Engineer: The target is a PIN domain-containing protein from Candidatus Desantisbacteria.

Target sequence: MLVIDTDVLSIHHIFTGDKRYKKNKEFLSMVKTKESYTTIFNLLELCGILATVGDKKQVEELYRMYFASEEIKLLLPSTIDKVSNISWSEISEEMLEIIKRGTRFGDASILWICEEHDVKYFITWNIRHYEGKTSIQCFTPEQFLNNTKGLKR

Starting minibinder sequence: SEENFSEDDKEAMRELLELLKEYQNGMSPEEFERKAAAIIKNNPAARRLASMSLSSLKSIWTLFGFPDDGEYDESDVMSLNIQISAVARKLQ

Modelled complex:
């Protein structure tokens, strides 16, 4: 299972003039055939970015597209499977433990979902935000491309 | 009711998609905005495309078999929708 961070998706959909665009698109094209995901918090963050440069219709279309997407699927919190005795205080304490690793709320919410799932790889251009903060193996899109191509023989 | 799409719509979409590729290949944001604005101001079909929904743009893309096999995909259509609508809003 591979999870894709907001910055990768924002270059793909919004900031298409970024110098990393071509490498970013090469990465996304490669992982279309894999178990590729983004979290609901990544999607909401992406929608927030779009809301500053787009209109309400475009934000809703982006949101709905990811709920219907078969190429990049959504990861949701598995707390629904945890019985009705899960409380908001328990959820906030779990997130607080991640924040105490030195992560901001946005990153902590993403890790909170990812660490409950069997996530092997987390792909981000902002790898420094996550180094030392999680046991999940992190790559940039470029690092992942190079690692995967170098391992195929 | 069904939208009528013409050869003018096809040519305008091709022109805008080609400009989008130049942007993705390193054209400055300022040059992209200027060239996109010029196309939208001078071409009624491009103005119409700039006000369309994503689903309408996808319909045009599908109907005309948009033309560079594998050169464009649905993400390019979404990116076009975001970029040209933003330029058109600034022209109002």
């Amino acid at each position: 299972m591979l999870v894709i961070d907001t910055d990768v998706l924002s270059i793909h959909h919004i900031f298409t003039g970024d110098k990393r665009y071509k490498k970013n698109k090469e990465f996304l094209s490669m992982v279309k055939t894999k178990e590729s995901y983004t979290t609901i918090f990544n999607l909401l963050e992406l929608c927030g970015i779009l809301a500053t440069v787009g209109d309400k219709k475009q934000v809703e279309e982006l949101y709905r597209m990811y709920f219907a997407s078969e190429e990049i699927k959504l990861l949701l919190p598995s707390t629904i499977d945890k019985v009705s005795n899960i409380s908001w205080s328990e959820i906030s304490e779990e997130m607080l433990e991640i924040i105490k690793r030195g992560t901001r709320f946005g990153d902590a919410s993403i890790l909170w979902i990812c660490e409950e799932h069997d996530v092997k790889y987390f792909i981000t251009w902002n790898i420094r935000h996550y180094e030392g903060k999680t046991s999940i193996q992190c790559f940039t899109p470029e690092q992942f491309l190079n690692n995967t191509k170098g391992l195929k023989r | 009711s069904e939208e009528n799409f013409s050869e003018d719509d096809k040519e305008a979409m091709r022109e805008l998609l080609e400009l989008l590729k130049e942007y993705q290949n390193g054209m400055s944001p300022e040059e992209f905005e200027r060239k996109a604005a010029a196309i939208i101001k001078n071409n009624p079909a491009a103005r119409r495309l700039a006000s369309m929904s994503l689903s309408s743009l996808k319909s045009i893309w599908t109907l005309f078999g948009f033309p560079d096999d594998g050169e464009y995909d649905e993400s390019d259509v979404m990116s076009l929708n975001i970029q040209i609508s933003a330029v058109a809003r600034k022209l109002q």

All structures and binding outcomes here come from computation, not measurement.

What happens with R89I, in the binder's fifth helix?

Analyst: Predicted binding is reduced. R89 forms a salt bridge with target D55 and a hydrogen bond to the backbone of target V53. Isoleucine, short and nonpolar, can replace neither and finds no lasting partner, which probably explains the loss. R89 stays.

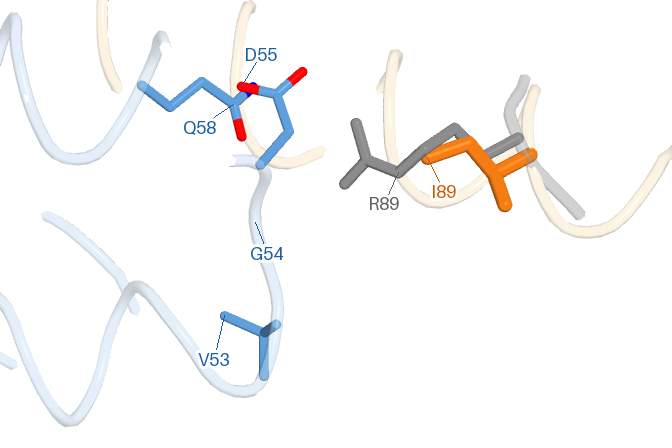
R89I is shown with the old side chain in gray, the new one in orange, and target V53, G54, D55 and Q58 in blue. Each close-up shows one of several predicted models, with close polar atoms joined by dashes; only those that persist from model to model count as bonds in the text.

Engineer: And S85D, a turn earlier on that helix?

Analyst: Predicted affinity decreases sharply. S85 hydrogen-bonds to target Q58, but with aspartate the binder cannot be placed reliably. A negative charge near target D55 may be unfavorable, or the larger side chain may fit poorly.

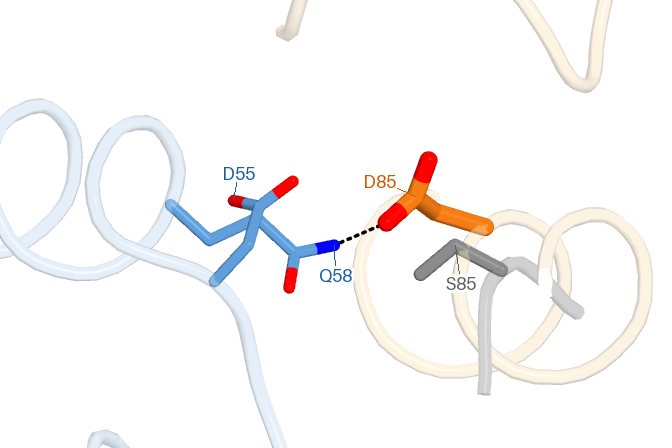
S85D is shown with target D55 and Q58.

Engineer: How does Q24T, in the first helix, fare?

Analyst: It is expected to be a weaker binder. Q24 rests against target T16 and Y21 and hydrogen-bonds to Y21. The variant's position on the target is uncertain, but a short, branched threonine plausibly lacks the reach for those contacts.

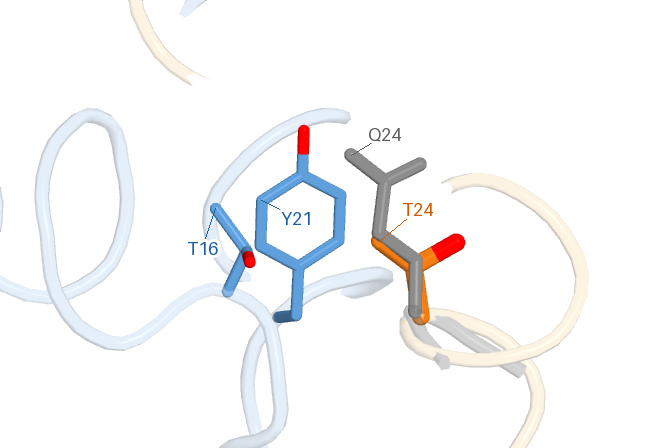
Q24T appears beside target T16 and Y21.

Engineer: What about I82Y, in the fifth helix?

Analyst: That variant is predicted to bind far more weakly. I82 makes a hydrophobic contact with target L50, whereas tyrosine yields no dependable bound structure. Its ring and polar hydroxyl may be too much for a space that suits a compact, nonpolar group.

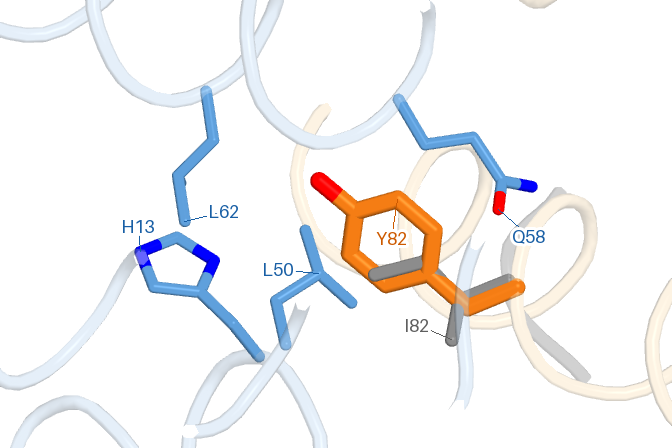
I82Y is drawn with target H13, L50, Q58 and L62.

Engineer: What does M78E do, on the same helix?

Analyst: Predicted binding is greatly reduced. M78 lies against target H13, L62 and M65, a largely hydrophobic patch. No clear binding arrangement emerges with glutamate, likely because burying a charge there is costly. The starting sequence remains the best design so far.

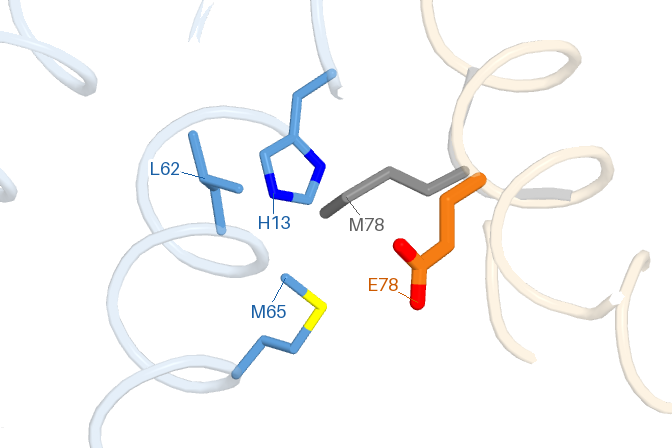
M78E is shown with target H13, L62 and M65.

Engineer: And L54Y, in the fourth helix?

Analyst: Predicted affinity increases. Like leucine, the tyrosine leans on target E61, and its backbone now hydrogen-bonds to that residue too. Binder S55 gains a hydrogen bond to E61 and binder S79 gains one to the backbone of target H13, while binder M78 loses its contact with H13. The broad ring may seat the binder a little differently, allowing the added bonds. L54Y is carried forward.

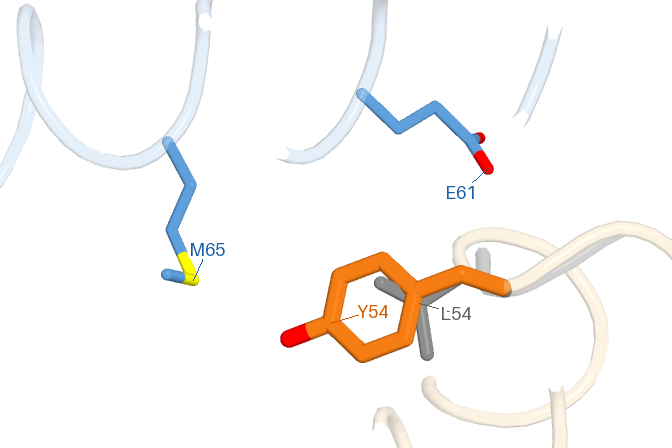
L54Y appears with target E61 and M65.

Engineer: What comes of S75V/I82M, both in the fifth helix?

Analyst: The pair is far inferior by the score to the best design so far. Beforehand, S75 touches target H12 and I82 touches target L50; afterward, the complex is too uncertain to read. Valine adds branching and methionine trades a rigid shape for a flexible one, but either swap or both could be responsible.

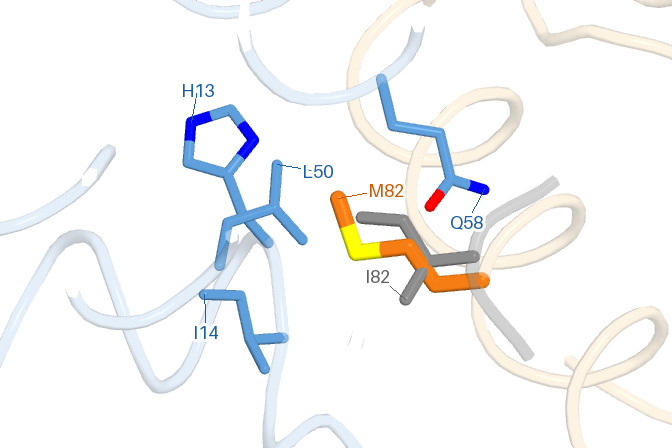
The I82M swap is drawn with target H13, I14, L50 and Q58.

Engineer: How about S85A?

Analyst: Predicted binding is essentially unchanged. The serine's hydrogen bond to target Q58 disappears, and alanine only grazes that residue. The bond therefore seems dispensable, suggesting that S85D suffers from aspartate's charge or size rather than the missing hydroxyl. S85 is retained.

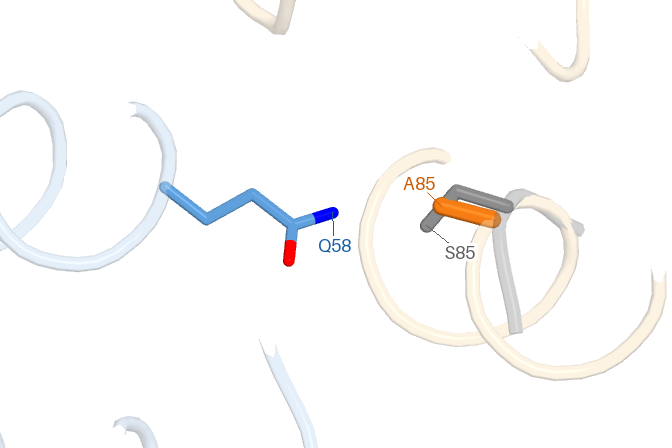
S85A is shown beside target Q58.

Engineer: What is the effect of Q83K, also in the fifth helix?

Analyst: It is predicted to bind more weakly. Glutamine and lysine both hydrogen-bond to the backbone of target I14, and binder Y23 even gains a contact with target T16. The contacts do not explain the decline.

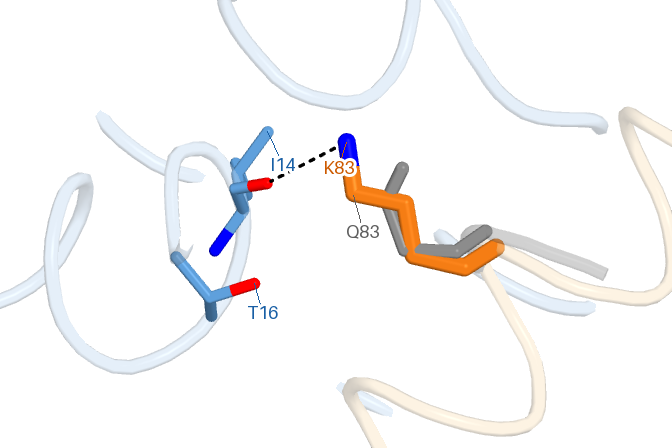
Q83K appears with target I14 and T16.

Engineer: And D76E, near the start of that helix?

Analyst: Predicted affinity decreases. Either acid forms a salt bridge with target K25, so no lost contact accounts for it. Perhaps the longer, more flexible glutamate costs more to hold in place.

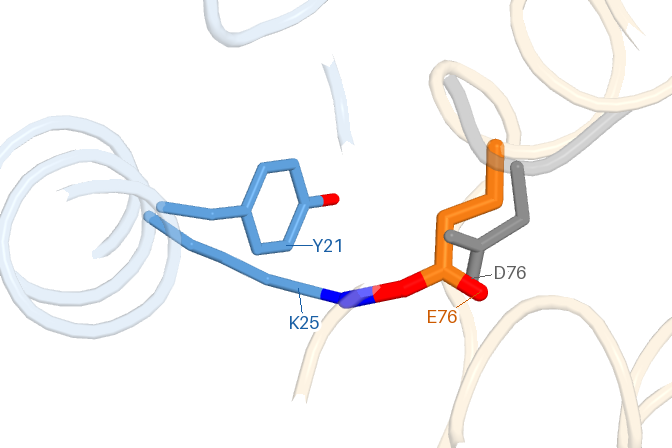
D76E is drawn with target Y21 and K25.

Engineer: Back in the fourth helix, what does Y54I do?

Analyst: This is expected to be a much weaker binder. Isoleucine keeps both the packing and the backbone hydrogen bond with target E61. Elsewhere, binder M78 regains target H13, while binder N81 loses its backbone hydrogen bond to target Q58. Branching close to the backbone may shift the helix, though these modest changes hardly explain so large a drop. Y54 stays.

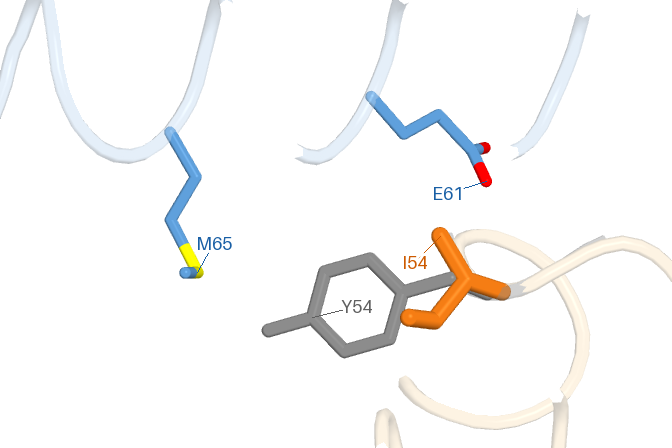
Y54I is shown with target E61 and M65.

Engineer: What about S75P?

Analyst: Predicted affinity stays about level. Serine sits against target H12, and proline touches both H12 and H13. Proline is often tolerated at the start of a helix, which may apply here, but the swap is not kept.

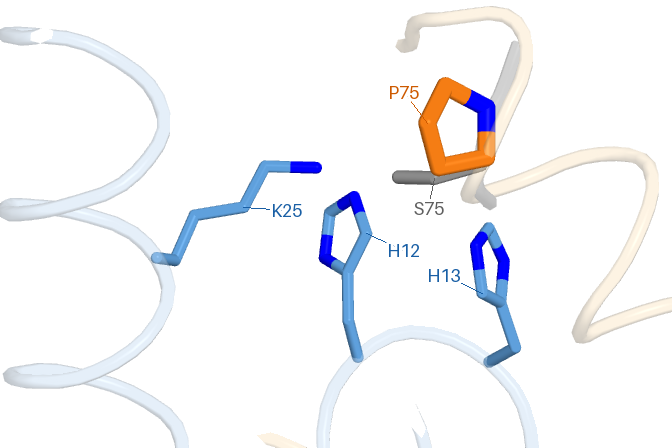
S75P appears with target H12, H13 and K25.

Engineer: How does Y54E/I82Y turn out?

Analyst: Predicted binding is reduced by a wide margin. Y54 normally meets target E61 and I82 meets target L50, but this variant has no trustworthy placement. Glutamate could repel E61. However, I82Y alone is already very damaging in the starting design, so the effect of Y54E cannot be separated.

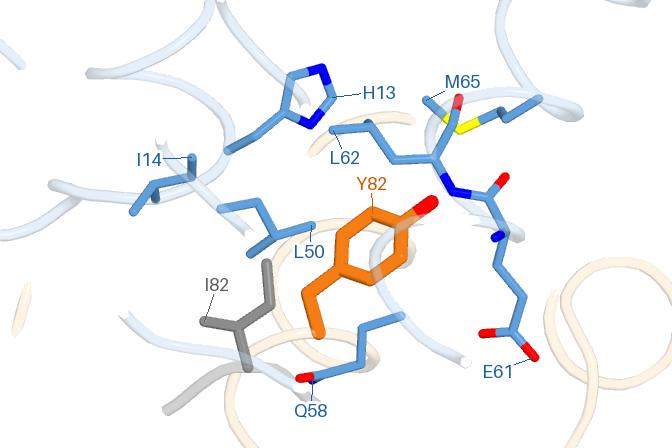
The I82Y swap is drawn among target H13, I14, L50, Q58, E61, L62 and M65.

Engineer: And M78F?

Analyst: It is predicted to bind more tightly. In the best design so far, methionine contacts target L62 and M65; phenylalanine keeps these and also reaches target H13 and L50. Binder Y54 now touches target M65, and binder I82 touches target Q58. The ring appears to fill the hydrophobic patch more fully, consistent with glutamate's poor showing there. M78F joins L54Y.

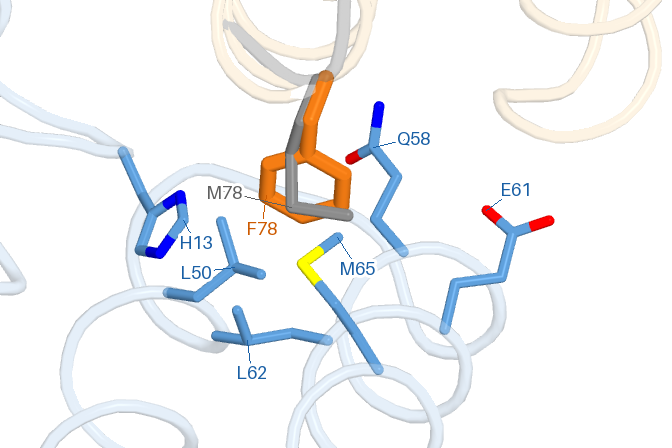
M78F is shown among target H13, L50, Q58, E61, L62 and M65.

Engineer: What happens with P29K/A38E, in the second helix?

Analyst: Predicted binding is improved. Neither position has a persistent target contact before or after, and binder R89 loses its salt bridge with target D55, so the contacts offer no explanation. An effect on the binder's own helix is possible, but neither swap can be credited alone. Both are carried forward.

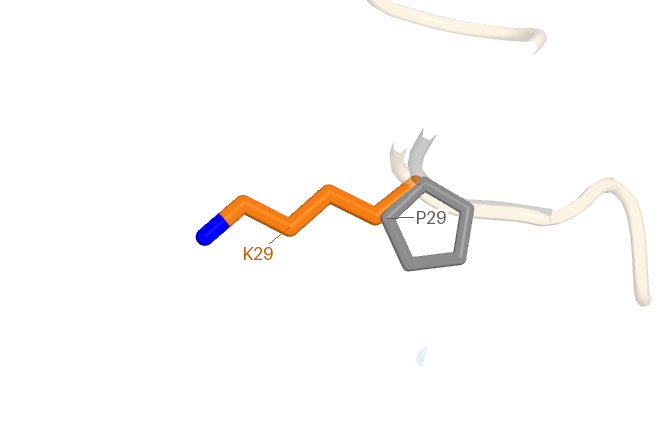
The P29K swap is shown, with no target residue near enough to draw.

Engineer: What about E2S, in the binder's N-terminal loop?

Analyst: It is about equal by the score. Neither glutamate nor serine engages the target steadily, which fits the lack of effect. E2 is kept.

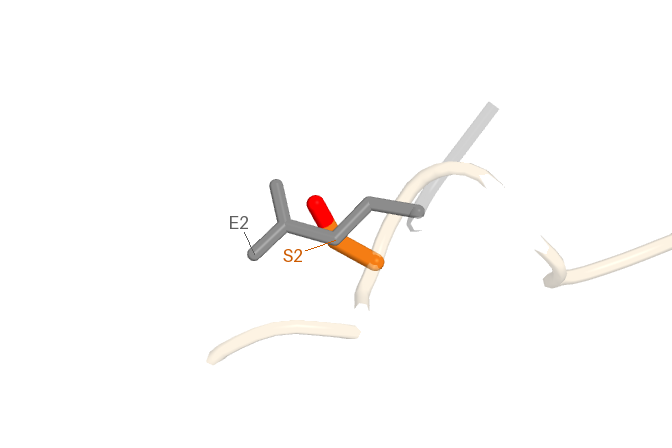
E2S is shown, with no target residue close enough to appear.

Engineer: Which design is best overall?

Analyst: The one carrying P29K/A38E/L54Y/M78F. It is predicted to bind far more tightly than the start, and its interface is modelled with confidence.

Final sequence: SEENFSEDDKEAMRELLELLKEYQNGMSKEEFERKAAEIIKNNPAARRLASMSYSSLKSIWTLFGFPDDGEYDESDVFSLNIQISAVARKLQ

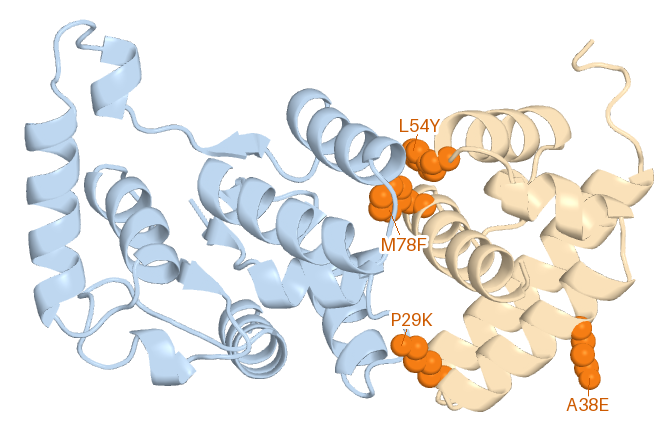
The whole final complex has the target in pale blue and the binder in pale orange, with the side chains of P29K/A38E/L54Y/M78F as orange spheres.

Engineer: What does this target want from a binder?

Analyst: The predictions favor a hydrophobic center on the binder's fifth helix: phenylalanine at 78 against target H13, L62 and M65, and isoleucine at 82 against target L50 and Q58. Alongside, tyrosine at binder position 54 covers target E61 and M65 and is preferred to leucine or isoleucine.

Around that center, they favor polar side chains of particular length. On the binder, Q24 reaches target Y21, D76 joins D73 in pairing with target K25, and Q83 and R89 bond to the target backbone at I14 and V53, respectively. The salt bridge from R89 seems optional, since the best design lacks it. Binder S79 and N81 add hydrogen bonds, though no variant tests them. Position 85 accepts serine or alanine, and 75 accepts serine or proline. Away from the interface, K29 and E38 are favored as a pair.

The predictions argue most strongly against an acidic residue at binder position 78 or 85, tyrosine at 82, isoleucine at 54 and the S75V/I82M pair. They also disfavor Q83K and D76E, so preserving a contact does not guarantee preserving predicted affinity.